# Side-chain replacements in a nanobody against a tail assembly chaperone

The starting nanobody covered a largely nonpolar helical surface of a Streptomycetaceae tail assembly chaperone, along with a neighboring acidic patch. All complexes described here were modelled, and every outcome is a prediction rather than a measurement.

Target sequence: MIISYTPAGGDPERYDARTLRTSEASIVARTIDKTWPQVREGLAEDDLDAMRAVVWVLRKRQDPTLRYGDFDPGVDELTTLYDKDEIEDWVDAGFALGLADPDVTVDQVVVALSGAPKSAADPDHARAYIEKCRAEAEAGKAPAGEAVPEMADAPEQTSSSPSTSRISGPSTSDSSPTS

Starting nanobody: QVQLQESGGGLVQAGGSLRLSCAASGSNFKYFIFGWYRQAPGKEREFVAGISSAGRTEYADSVKGRFTISRDNAKNTVYLQMNSLKPEDTAVYYCAVALSFRGGTVRELLGFPTYWGQGTQVTVSS

Residues are numbered sequentially along each chain, not by an antibody scheme. CDR1 and CDR3 lay across target Trp90, Ala93 and Leu97, while CDR2 and CDR3 reached target Glu45 and Asp46, respectively. Each mutant was made from, and compared with, the template, meaning the best design so far. Replacements always refer to the binder.

1. Ser27Trp/Phe32His, in CDR1, was predicted to diminish binding. Ser27 had only grazed target Ala93 and Ala96, while Phe32 had packed against Ala93 and Leu97. The mutant could not be placed confidently, so added bulk at 27 and added polarity at 32 both remained possible causes.

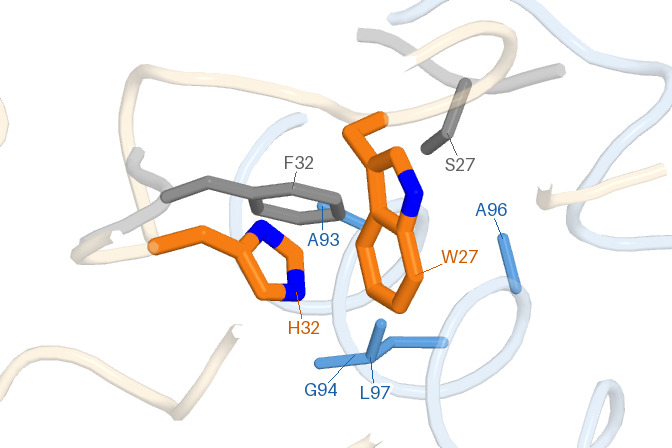
Ser27Trp/Phe32His near target Ala93, Ala96 and Leu97, overlaid on the template pose, with old side chains gray, new ones orange and target residues blue. Each close-up shows one of several predicted models, with close polar atoms joined by dashes; some don't hold up in repeat predictions, and the text doesn't count them.

2. Ser100Leu/Phe112Met, in CDR3, was expected to reduce affinity. Ser100 had brushed target Trp90, and Phe112 had rested on target Val104, Gln108 and Ala112. Flexible methionine may have replaced the ring poorly, but no reliable pose emerged and the replacements were not separated.

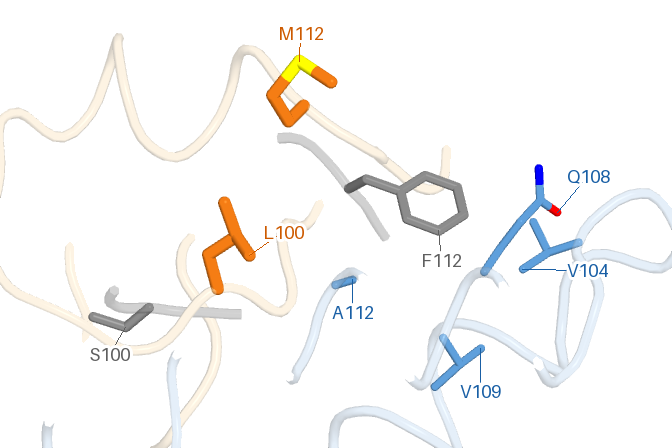
Ser100Leu/Phe112Met overlaid on the template pose, with target Val104, Gln108 and Ala112.

3. With Arg102Lys in CDR3, predicted affinity increased greatly. Lysine kept arginine's salt bridge to target Asp46 and hydrogen bonds to Thr80, but packed against Tyr82 and Ser119 instead of Thr80. The pose shifted, and binder Val2 lost contact with target Ala96. The slimmer cation probably fitted this polar site better. This mutant became the template.

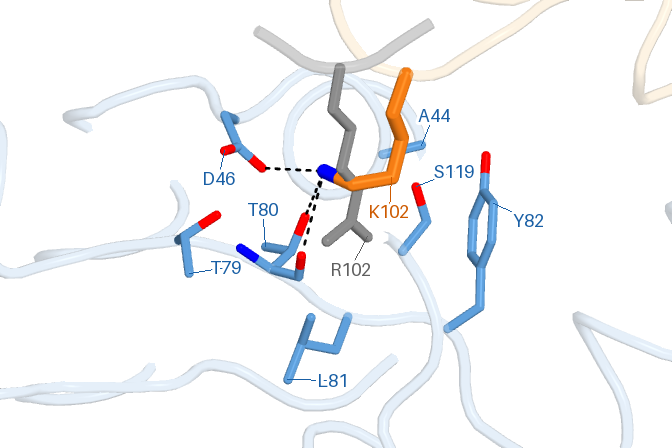
Arg102Lys among target Asp46, Thr80, Tyr82 and Ser119.

4. Leu99Val, in CDR3, sharply decreased predicted affinity. Both side chains touched target Trp90, Ala93 and Gly94, so contacts alone did not explain the loss. The pose moved, perhaps because the shorter, beta-branched valine met the helix differently.

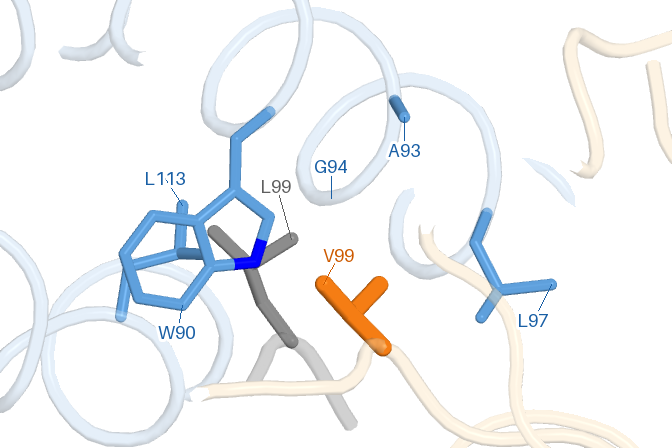
Leu99Val beside target Trp90, Ala93 and Gly94.

5. Ala54Lys, in CDR2, was expected to reduce affinity greatly. Alanine had nestled against target Glu41 and Glu45, and the mutant had no dependable pose. Although the glutamates offered opposite charge, there may have been no room for a long side chain.

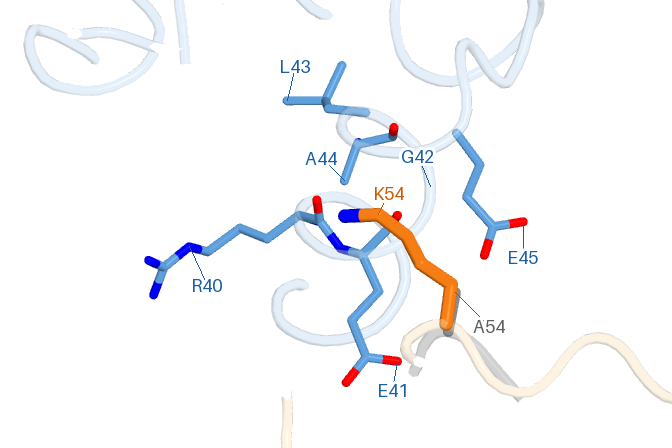
Ala54Lys overlaid on the template pose near target Glu41 and Glu45.

6. For Leu99Ile/Lys102Trp, predicted binding fell steeply, and the complex was uncertain. Tryptophan could not reproduce the salt bridge to target Asp46, while isoleucine introduced beta branching where leucine had met target Trp90, Ala93 and Gly94. Either could have been responsible.

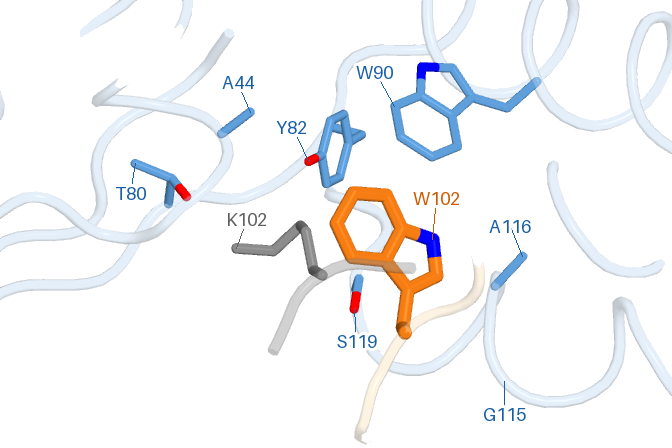
Lys102Trp with target Thr80, Tyr82, Trp90 and Ser119.

7. Phe101Trp, in CDR3, was predicted to diminish binding. Like phenylalanine, tryptophan packed against target Trp90, but the pose changed. The larger ring found no new partner and may have been harder to accommodate.

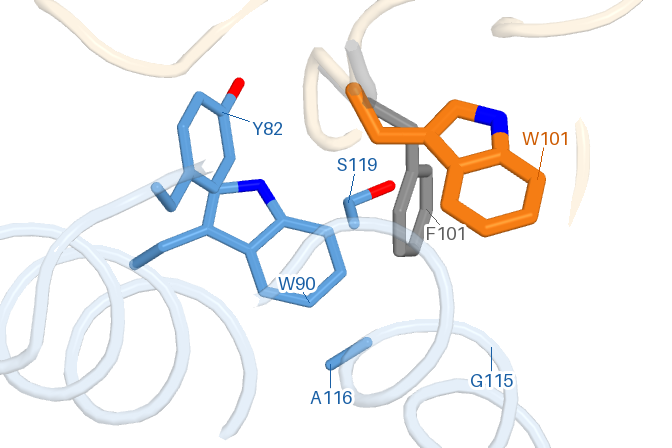
Phe101Trp near target Tyr82 and Trp90, with the old binder overlaid on the new pose.

8. Phe112Ile brought a large decrease in predicted affinity. Isoleucine retained the contact with target Ala112, but the binder shifted and its Lys102 no longer packed against target Tyr82. The flat ring may have helped position CDR3 as a whole.

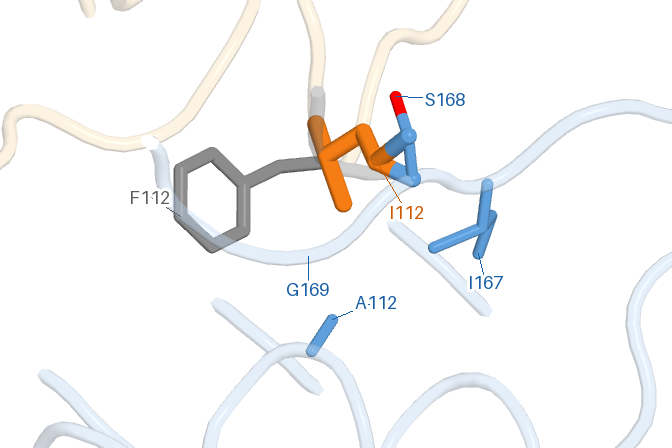
Phe112Ile near target Ala112, with the old binder overlaid on the new pose.

9. Lys102Ile was predicted to diminish binding severely, leaving no trustworthy pose. A hydrocarbon side chain could neither pair with target Asp46 nor hydrogen-bond to Thr80. As a single replacement, it supported the inference that this site needed a charged, hydrogen-bonding tip.

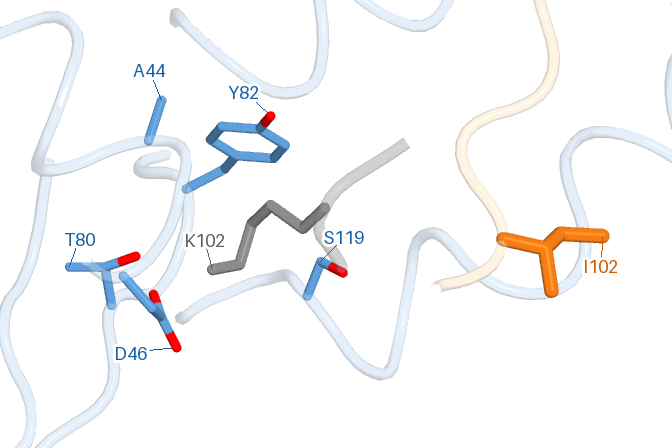
Lys102Ile overlaid on the template pose among target Asp46, Thr80 and Tyr82.

10. Arg56Phe, in CDR2, was expected to reduce affinity substantially. The salt bridge to target Glu45 gave way to simple packing on that residue, and the pose shifted. A nonpolar ring was probably a poor partner for the carboxylate.

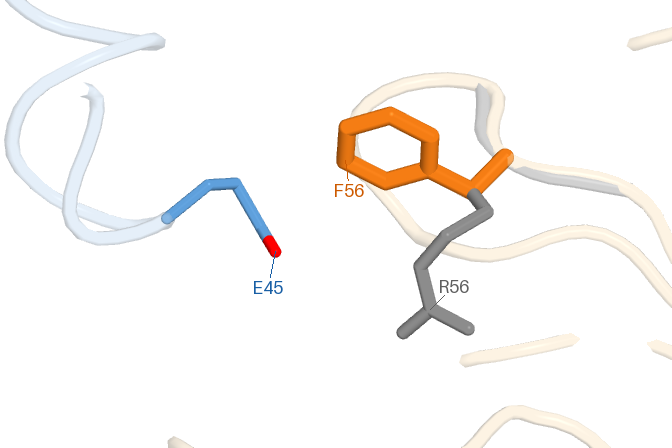
Arg56Phe beside target Glu45, with the old binder overlaid on the new pose.

11. Predicted affinity dropped sharply with Tyr31Met in CDR1. Tyrosine had lain against target Asp89 and Trp90, whereas the mutant's placement was unresolved. A rigid ring with a polar edge may have suited this mixed surface better than a flexible chain.

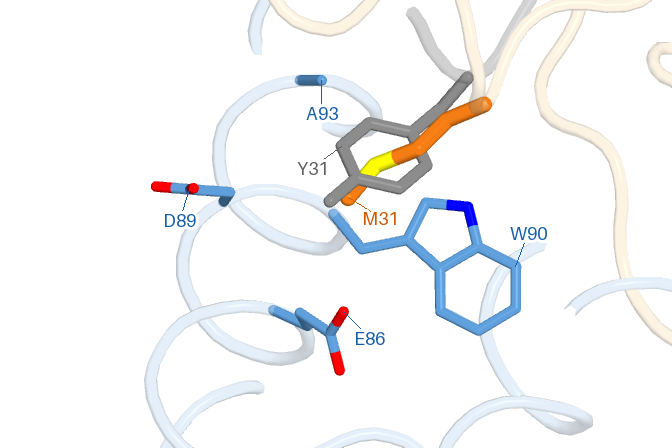
Tyr31Met with target Glu86, Asp89, Trp90 and Ala93.

12. Phe32Trp/Ser100Ile was predicted to diminish binding greatly. In the template, Phe32 covered target Ala93 and Leu97, and the Ser100 backbone hydrogen-bonded to target Trp90. Both replacements added bulk, but without a credible pose, crowding was only a possibility.

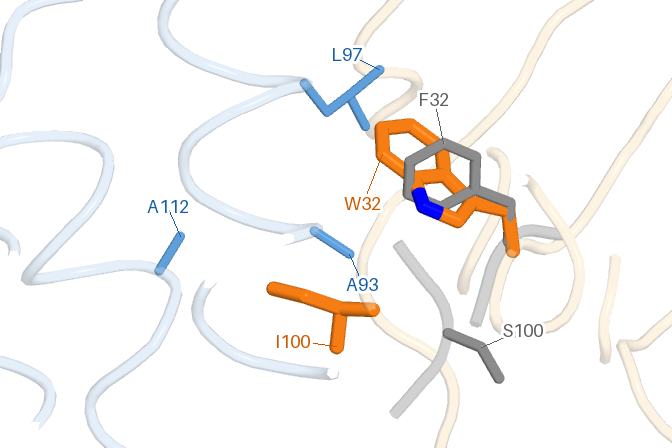
Phe32Trp/Ser100Ile overlaid on the template pose, with target Ala93, Leu97 and Ala112.

13. Pro113Phe, in CDR3, was expected to enhance affinity. Proline had touched target Gly98 and Val104; phenylalanine reached Leu97, Gly98, Val109 and Ala112, probably filling the nonpolar space between helices more fully. As the pose adjusted, binder Gln1 met target Ala100, and binder Val2 and Lys102 gained hydrogen bonds to the backbones of target Ala96 and Ala44, respectively. The replacement was carried forward.

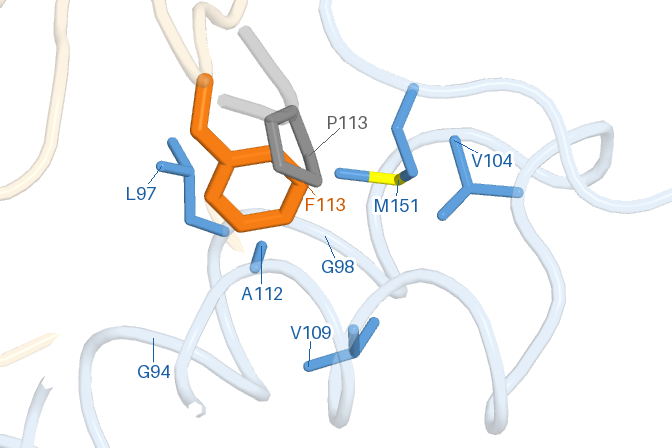
Pro113Phe among target Leu97, Gly98, Val104, Val109 and Ala112.

14. Tyr31His/Lys102Tyr decreased predicted affinity greatly and gave no convincing pose. It shrank the ring that had contacted target Tyr82, Asp89 and Trp90, and removed the charge paired with target Asp46. The result agreed with the earlier losses at both positions without distinguishing them.

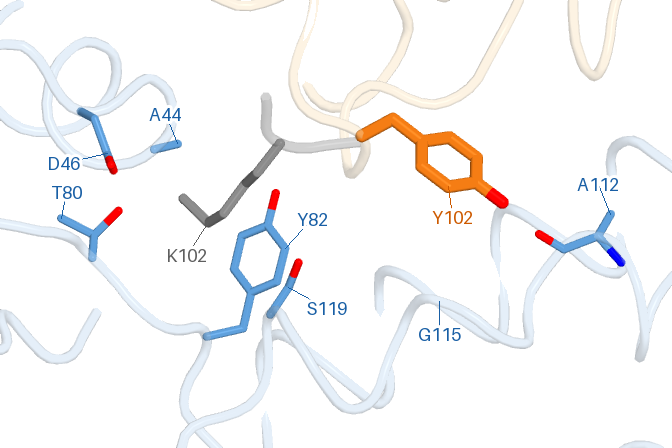
Lys102Tyr overlaid on the template pose near target Asp46, Thr80 and Tyr82.

15. Ala54Val left predicted affinity essentially unchanged. Valine still packed against target Glu41 and Glu45, but in the shifted pose, hydrogen bonds were lost from binder Ser52 and the position 54 backbone to Glu45, and from binder Lys102 to target Ala44. The modest extra bulk seemed tolerable, and the template kept alanine.

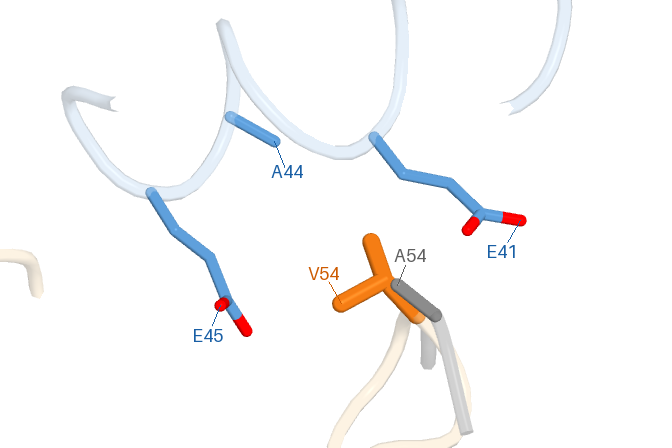
Ala54Val near target Glu41 and Glu45, with the old binder overlaid on the new pose.

16. Phe101Gly was expected to reduce affinity. Packing on target Trp90 disappeared, and glycine merely grazed target Ala44. The binder shifted, its Ala54 losing packing on target Glu45, while its residues 114 to 116 picked up target Ile167 and Ser168. These gains apparently did not compensate for the missing ring.

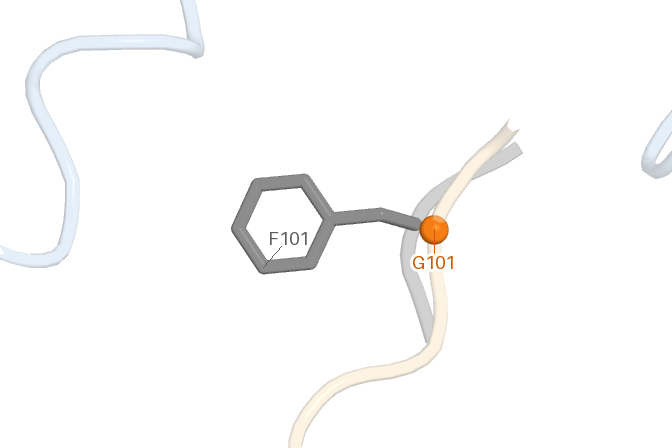
Phe101Gly with the old binder overlaid on the new pose, and no target residue near enough to draw.

17. Ser27Gly/Phe32Tyr was predicted to boost binding. Tyrosine preserved the packing on target Ala93 and Leu97 and added a hydrogen bond to the Ala93 backbone, while glycine only skimmed target Ala96. In the altered pose, binder Tyr31, Val97 and Tyr115 gained contacts with target Ala93, Leu97 and Asp101, respectively, although binder Phe113 left Leu97. The new hydroxyl offered a plausible explanation, but glycine's flexibility could also have contributed. Both replacements were kept.

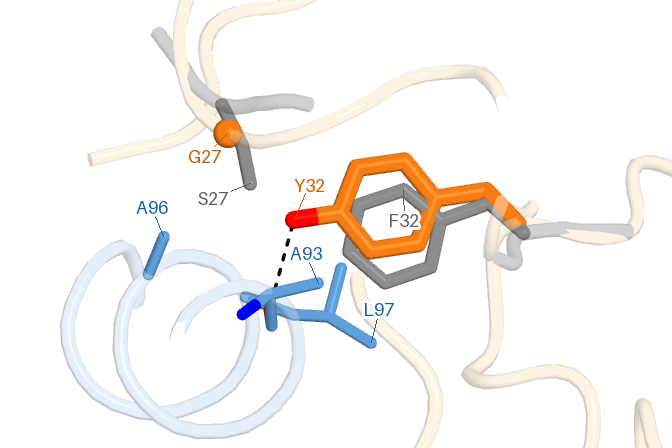
Ser27Gly/Phe32Tyr near target Ala93, Ala96 and Leu97, with the old binder overlaid on the new pose.

The best design overall carried Ser27Gly/Phe32Tyr/Arg102Lys/Pro113Phe. Its interface was modelled with confidence, and its predicted affinity was far higher than that of the starting nanobody.

Final nanobody: QVQLQESGGGLVQAGGSLRLSCAASGGNFKYYIFGWYRQAPGKEREFVAGISSAGRTEYADSVKGRFTISRDNAKNTVYLQMNSLKPEDTAVYYCAVALSFKGGTVRELLGFFTYWGQGTQVTVSS

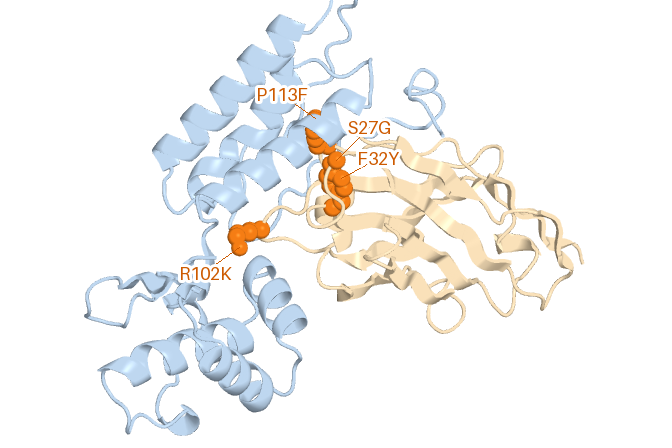
The final complex, with the target pale blue, the binder pale orange and side chains differing from the start as orange spheres.

Along the target helix from Trp90 to Leu97, the predictions favored closely fitted aromatic and aliphatic side chains: binder Tyr31, Leu99 and Phe101. Tyr32 also suited this helix, although it was tested only together with Gly27. Toward target Val109 and Ala112, the models preferred phenylalanine at both binder positions 112 and 113.

At the acidic patch, they favored specific cations, with binder Lys102 facing target Asp46 and Thr80, and binder Arg56 facing target Glu45. Binder position 54 was best kept small, as alanine or valine.

The changes to avoid, by these predictions, were removing either charge, putting lysine at 54, introducing beta branching at 99 or 112, exchanging the ring at 31 for methionine, and enlarging or deleting the ring at 101. Larger residues at 27 and 100 also fared poorly, though only in paired replacements.